The target is a bacterial lasso peptide biosynthesis B2 protein.

Target sequence: MDNAMDAPTTPLPMTTKLRIAARVWLSFLRVVLRDPREPLPQFVARLGRVAPQRTERIAPIRLKGAVLRILRLGPWRPTCLANALVLYRLLHEQGDPAELVIGLPLAARDHQAHAWVELDGQDLGPFPGRQHSALARFS

Starting binder: QPPPSSREFLRSLPIFAMLASTIFFLGIGKDDGDPEEEDEEEERAYRRFFAAALRLFLAAAAQ

Every structure and effect here is computed, with outcomes drawn from comparing predicted interfaces rather than from measurement.

## Step 1: Positions 21, 28 and 38

So here's the deal with Ser21Asp + Ile28Leu + Glu38Gly: it is predicted to bind far worse than our baseline, the starting design. No reliable pose emerges. In the baseline, binder Ser21 hydrogen-bonds to the backbone of target Arg72, Glu38 salt-bridges that arginine, and Ile28's backbone bonds to target Lys17. Glycine cannot keep the bridge, and aspartate may sit poorly beside backbone carbonyls.

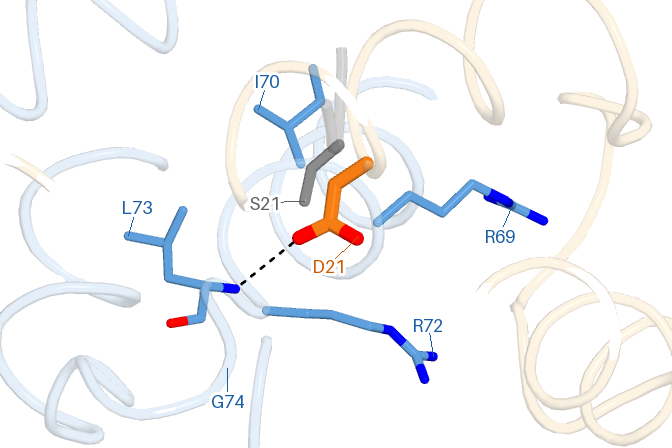
Ser21Asp near target Ile70 and Arg72, with the old side chain gray, the new one orange and target residues blue. Dashes in these pictures mark polar contacts in a single prediction; the text follows the consensus of the predictions, so the two can differ.

## Step 2: Positions 18 and 26

As a result of Met18Phe + Leu26Ile, much predicted affinity is lost. Binder Met18 normally nestles against target Trp25, Phe28 and Leu73, and Leu26 against target Met14, Lys17 and Leu18. Both replacements stay hydrophobic, yet the model cannot place the binder with confidence, suggesting that shape matters too.

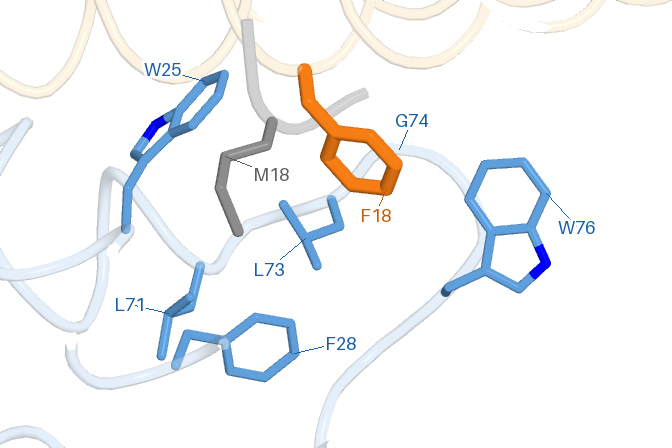
Met18Phe laid onto the earlier pose, near target Trp25, Phe28 and Leu73.

## Step 3: Positions 13 and 24

Leu13Lys + Phe24His is one to drop, with far weaker predicted binding. Binder Leu13 rests on target Trp76, while Phe24 only grazes target Arg72. Making both more polar may weaken the helix's hydrophobic surface, though the variant gives no trustworthy pose to inspect.

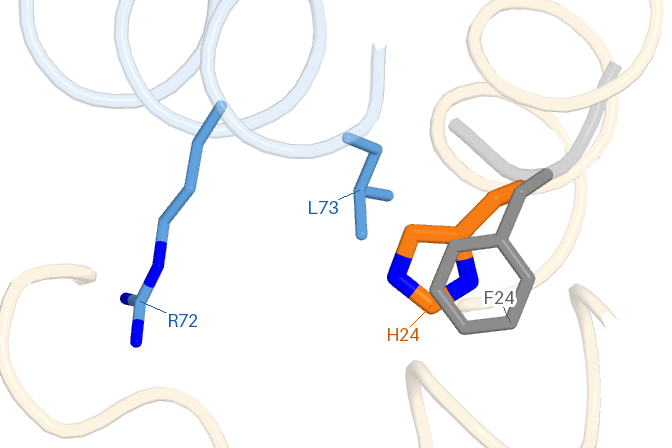
Phe24His beside target Arg72 and Leu73.

## Step 4: Positions 26 and 36

Should the binder carry Leu26Arg + Glu36Lys, its affinity is expected to fall sharply. The docking becomes uncertain. Arginine puts positive charge where leucine lay against target Lys17 and its hydrophobic neighbors, and the charge by target Pro128 is reversed. Either could be unwelcome on a surface this basic.

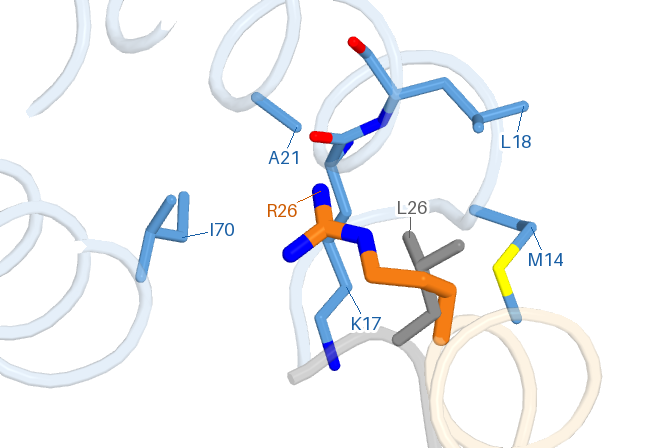
Leu26Arg laid onto the earlier pose, near target Met14, Lys17 and Leu18.

## Step 5: Positions 13, 28 and 32

Leu13Trp + Ile28Glu + Asp32Glu versus the baseline: weaker, by prediction. These positions contact target Trp76, Lys17 and Thr9, respectively. A longer acid might miss Asp32's hydrogen bond to that threonine, but without a dependable pose we cannot single out a cause.

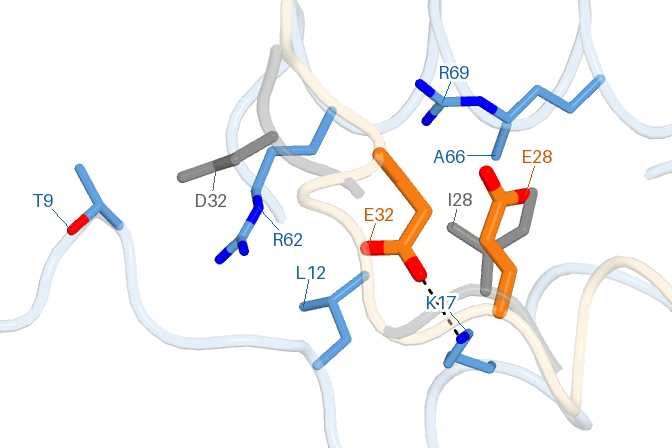
Asp32Glu and Ile28Glu, with target Thr9, Lys17 and Arg62.

## Step 6: Positions 22 and 46

Benchmarked against the baseline, Thr22Met + Tyr46Leu ranks far lower for predicted binding. Binder Thr22 hydrogen-bonds to target Trp25, and Tyr46 to the backbone of target Arg72 and Gly74. Both mutations remove a hydroxyl, which may be why the model no longer settles on a pose.

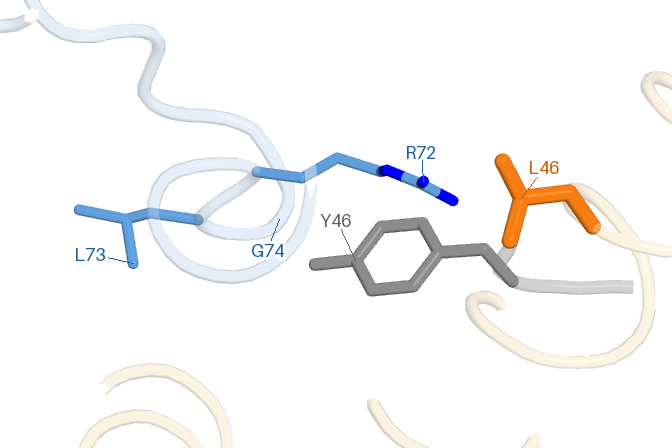
Tyr46Leu laid onto the earlier pose, beside target Arg72 and Gly74.

## Step 7: Positions 18, 24 and 30

With Met18Phe + Phe24Asn + Lys30Leu, the prediction is much poorer binding. Again the placement is unreliable. Binder Phe24 and Lys30 only brush target Arg72 and Arg69, so suspicion falls on the well-packed Met18, whose flexible chain may fit where a rigid ring cannot.

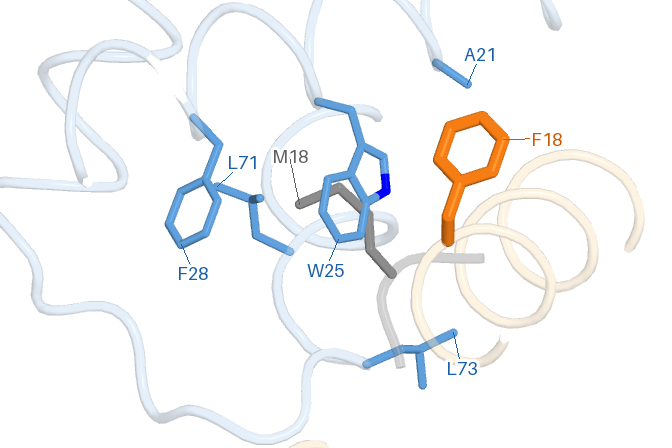
Met18Phe near target Trp25, Phe28 and Leu73.

## Step 8: Positions 25, 30 and 50

Phe25Leu + Lys30Gln + Phe50Met costs a great deal of predicted affinity. Binder Phe25 spreads across target Lys17, Ala66, Arg69 and Ile70, and Phe50 covers target Gly74 and Pro75, while Lys30 is peripheral. No convincing complex forms, perhaps because the replacements cannot cover what the rings did.

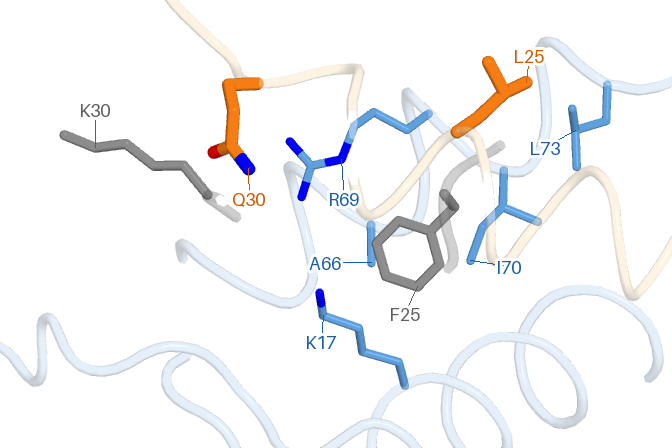
Phe25Leu and Lys30Gln, with target Lys17, Ala66, Arg69 and Ile70.

## Step 9: Positions 26 and 42

Leu26Phe + Glu42Gln is a discard, computed to bind far worse. Glutamine gives up the charge that pairs binder Glu42 with target Arg69 and Arg72, and a ring may crowd Leu26's site by target Met14 and Leu18. The pose is too uncertain to separate these possibilities.

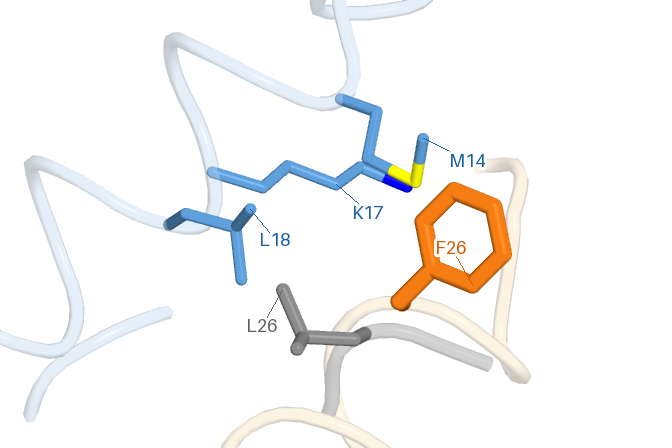
Leu26Phe beside target Met14, Lys17 and Leu18.

## Step 10: Positions 25 and 38

Give the binder Phe25Gly + Glu38Gln, and its predicted affinity plunges. Glycine removes the whole ring from target Ala66 and Ile70 and tends to loosen a helix, while glutamine cannot salt-bridge target Arg72. The model finds no credible arrangement, so our baseline remains the starting design.

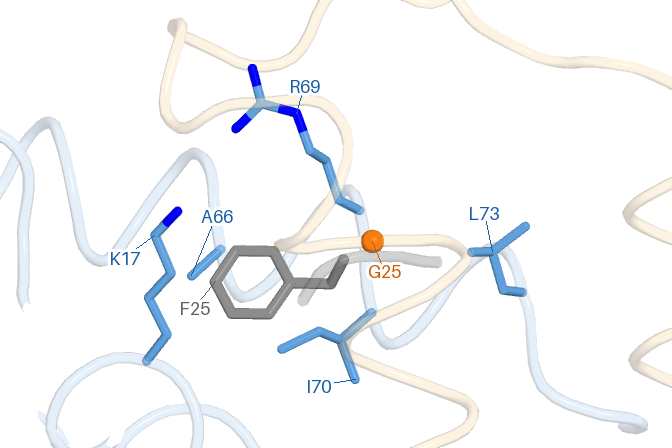
Phe25Gly near target Lys17, Ala66, Arg69 and Ile70.

## Step 11: Positions 21 and 25

Ser21Asn + Phe25Trp versus the baseline: far stronger in the prediction. Where serine bonded to the backbone of target Arg72, asparagine's amide also reaches that of Ile70. The binder's new tryptophan keeps target Lys17, Ala66 and Arg69, trading Ile70 for Ile20. Better backbone bonding and a broader ring plausibly outweigh losses elsewhere, including binder Glu42's bridge to target Arg72. Both mutations enter the baseline.

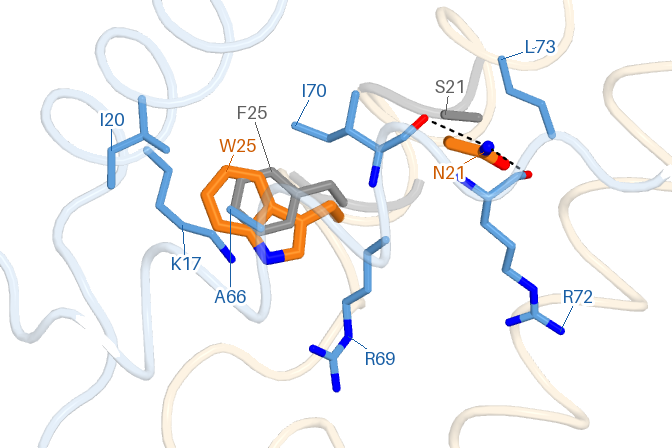
Phe25Trp and Ser21Asn, with target Lys17, Ile20, Ile70 and Arg72.

## Step 12: Positions 21 and 46

Against this new baseline, Asn21Gly + Tyr46Phe ranks far lower in predicted binding. Glycine loses the backbone hydrogen bonds and scarcely reaches target Arg69 and Ile70. Phenylalanine leans on target Arg72 just as tyrosine now does, so losing the asparagine is the likelier cause.

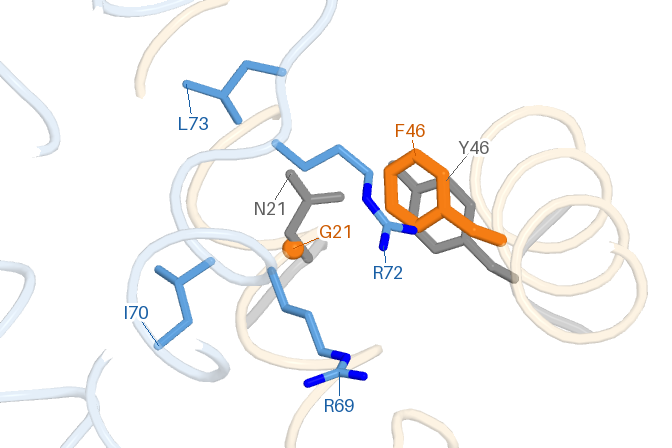
Asn21Gly and Tyr46Phe, near target Arg69, Ile70 and Arg72.

## Step 13: Positions 18, 31 and 32

Here's the story with Met18Tyr + Asp31Ser + Asp32Met: modelled binding is far worse. The binder adopts a different pose. Tyr18 finds no lasting contact, and Ser31 and Met32 merely skim target Phe127. Gone are Met18's hydrophobic packing, Asp32's contact with target Thr9, and Asp31's bridges to target Lys17 and Arg62, which probably helped hold the binder in place.

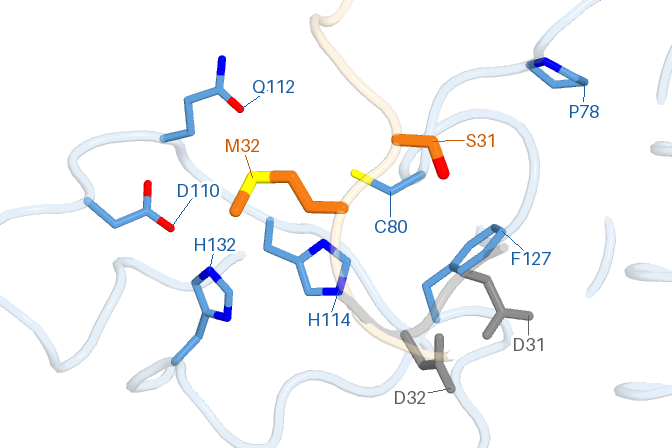
Asp31Ser and Asp32Met, with the old binder laid onto the new pose, near target Pro78 and Phe127.

## Step 14: Positions 13 and 25

With Leu13Pro + Trp25Tyr, predicted affinity is neither gained nor lost to any real degree. Proline still touches target Trp76. Tyrosine keeps target Lys17, Ala66 and Arg69, exchanging Ile20 for Ile70, which suggests this site accepts different aromatic rings. We keep the baseline.

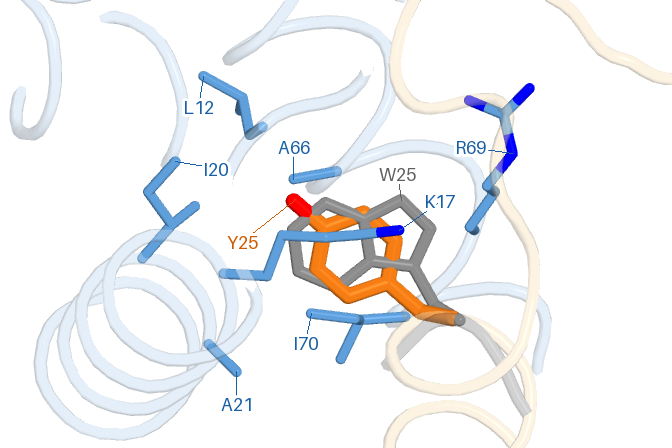
Trp25Tyr among target Lys17, Ile20, Ala66, Arg69 and Ile70.

## Step 15: Positions 13 and 19

Leu13Ser + Leu19Glu goes out, with much weaker computed binding. These binder leucines lie against target Trp76 and Trp25, respectively. A small polar group and an acid are probably poor partners for those rings, and no well-defined pose survives.

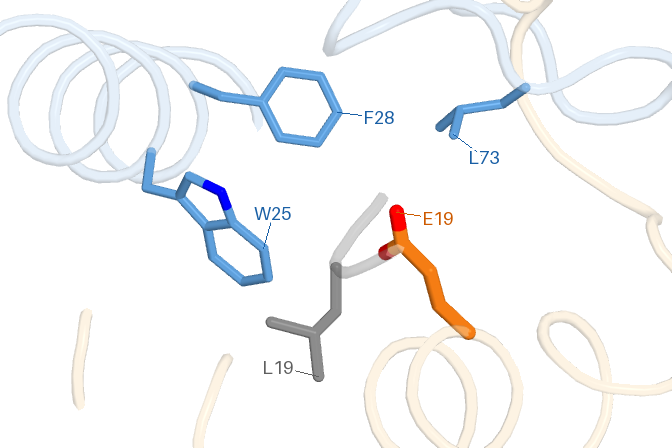
Leu19Glu laid onto the earlier pose, near target Trp25 and Phe28.

## Step 16: Positions 10, 17 and 27

Should the binder take on Leu10Arg + Ala17Arg + Gly27Phe, its affinity is predicted to rise. Ala17 hardly reached target Leu73; arginine lies along it and hydrogen-bonds to the backbone of target Arg72, despite the nearby like charge. Phe27 meets target Met14, where glycine offered nothing. Position 10 has no stable contact before or after. The added contacts may explain the gain, and all three mutations carry forward.

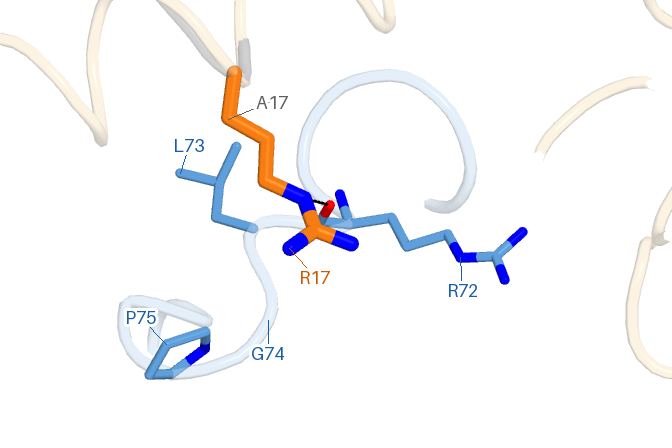
Ala17Arg beside target Arg72 and Leu73.

## Step 17: Positions 13 and 14

Leu13Tyr + Pro14Ile versus the baseline: predicted to be stronger. Both positions touch target Trp76 before and after, and binder Arg10 now joins them. The new side chains may enclose that ring better, although tryptophan at 13 was part of a weaker variant, so aromaticity is no guarantee. This becomes the baseline.

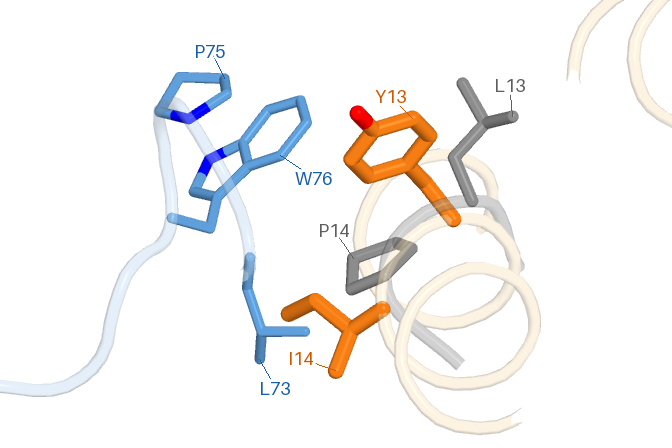
Leu13Tyr and Pro14Ile, with target Pro75 and Trp76.

## Step 18: Positions 17, 21 and 30

Measured against the baseline in the model, Arg17Met + Asn21Ser + Lys30Pro ranks lower for predicted binding. Methionine keeps target Leu73 but loses the bond to Arg72's backbone. Serine retains its own bond there but drops those asparagine now makes to target Arg69 and Ile70. Pro30 settles against target Arg69, apparently too little to compensate, and binder Arg10 and Ile14 leave target Trp76.

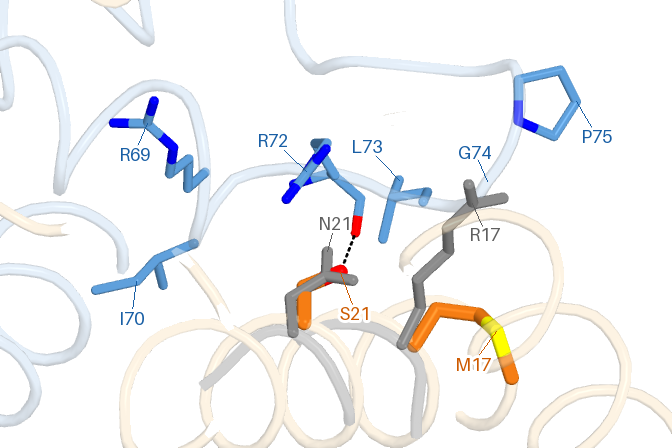
Asn21Ser and Arg17Met, near target Arg69, Ile70, Arg72 and Leu73.

## What the predictions favor

The best design comes from step 17 and is predicted to bind far better than the start, with a confidently modelled interface. It carries Leu10Arg + Leu13Tyr + Pro14Ile + Ala17Arg + Ser21Asn + Phe25Trp + Gly27Phe.

Final binder: QPPPSSREFRRSYIIFRMLANTIFWLFIGKDDGDPEEEDEEEERAYRRFFAAALRLFLAAAAQ

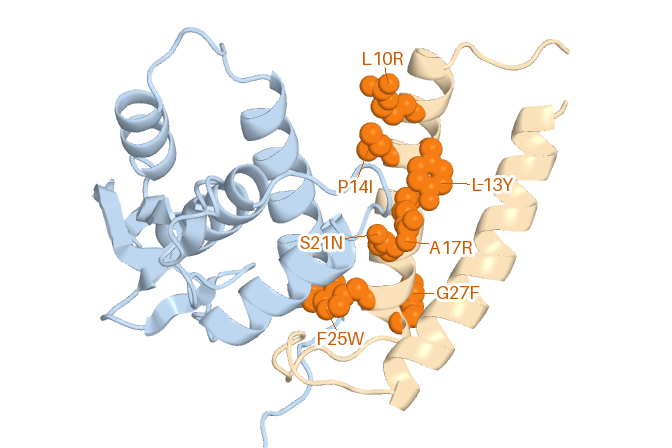
The final complex, with the target pale blue, the binder pale orange and side chains that differ from the start as orange spheres.

Mutations always came in groups, so these preferences are inferences. Along the binder's first helix, the predictions favor hydrophobic cover: Tyr13 and Ile14 on target Trp76, flexible Met18 and Leu19 by target Trp25, and Leu26 and Phe27 by target Met14. Position 25 suits a large aromatic ring between target Lys17 and Arg69.

They also favor hydrogen-bonding side chains among those contacts: Asn21 and Arg17 for the exposed backbone around target Arg72, and Thr22 for target Trp25. Beyond that helix, acids suit the target's basic surface, with Asp31 meeting Lys17 and Arg62, Asp34 and Glu36 meeting Lys64, and Glu42 and Glu43 meeting Arg69 and Arg72.

The changes to avoid, going by the weaker predictions, are rings at binder position 18, replacing Leu26, small or nonaromatic residues at 25, glycine or aspartate at 21, lysine, serine or glutamate in place of the leucines facing the target's tryptophans, and removing the acids that pair with its positive charges.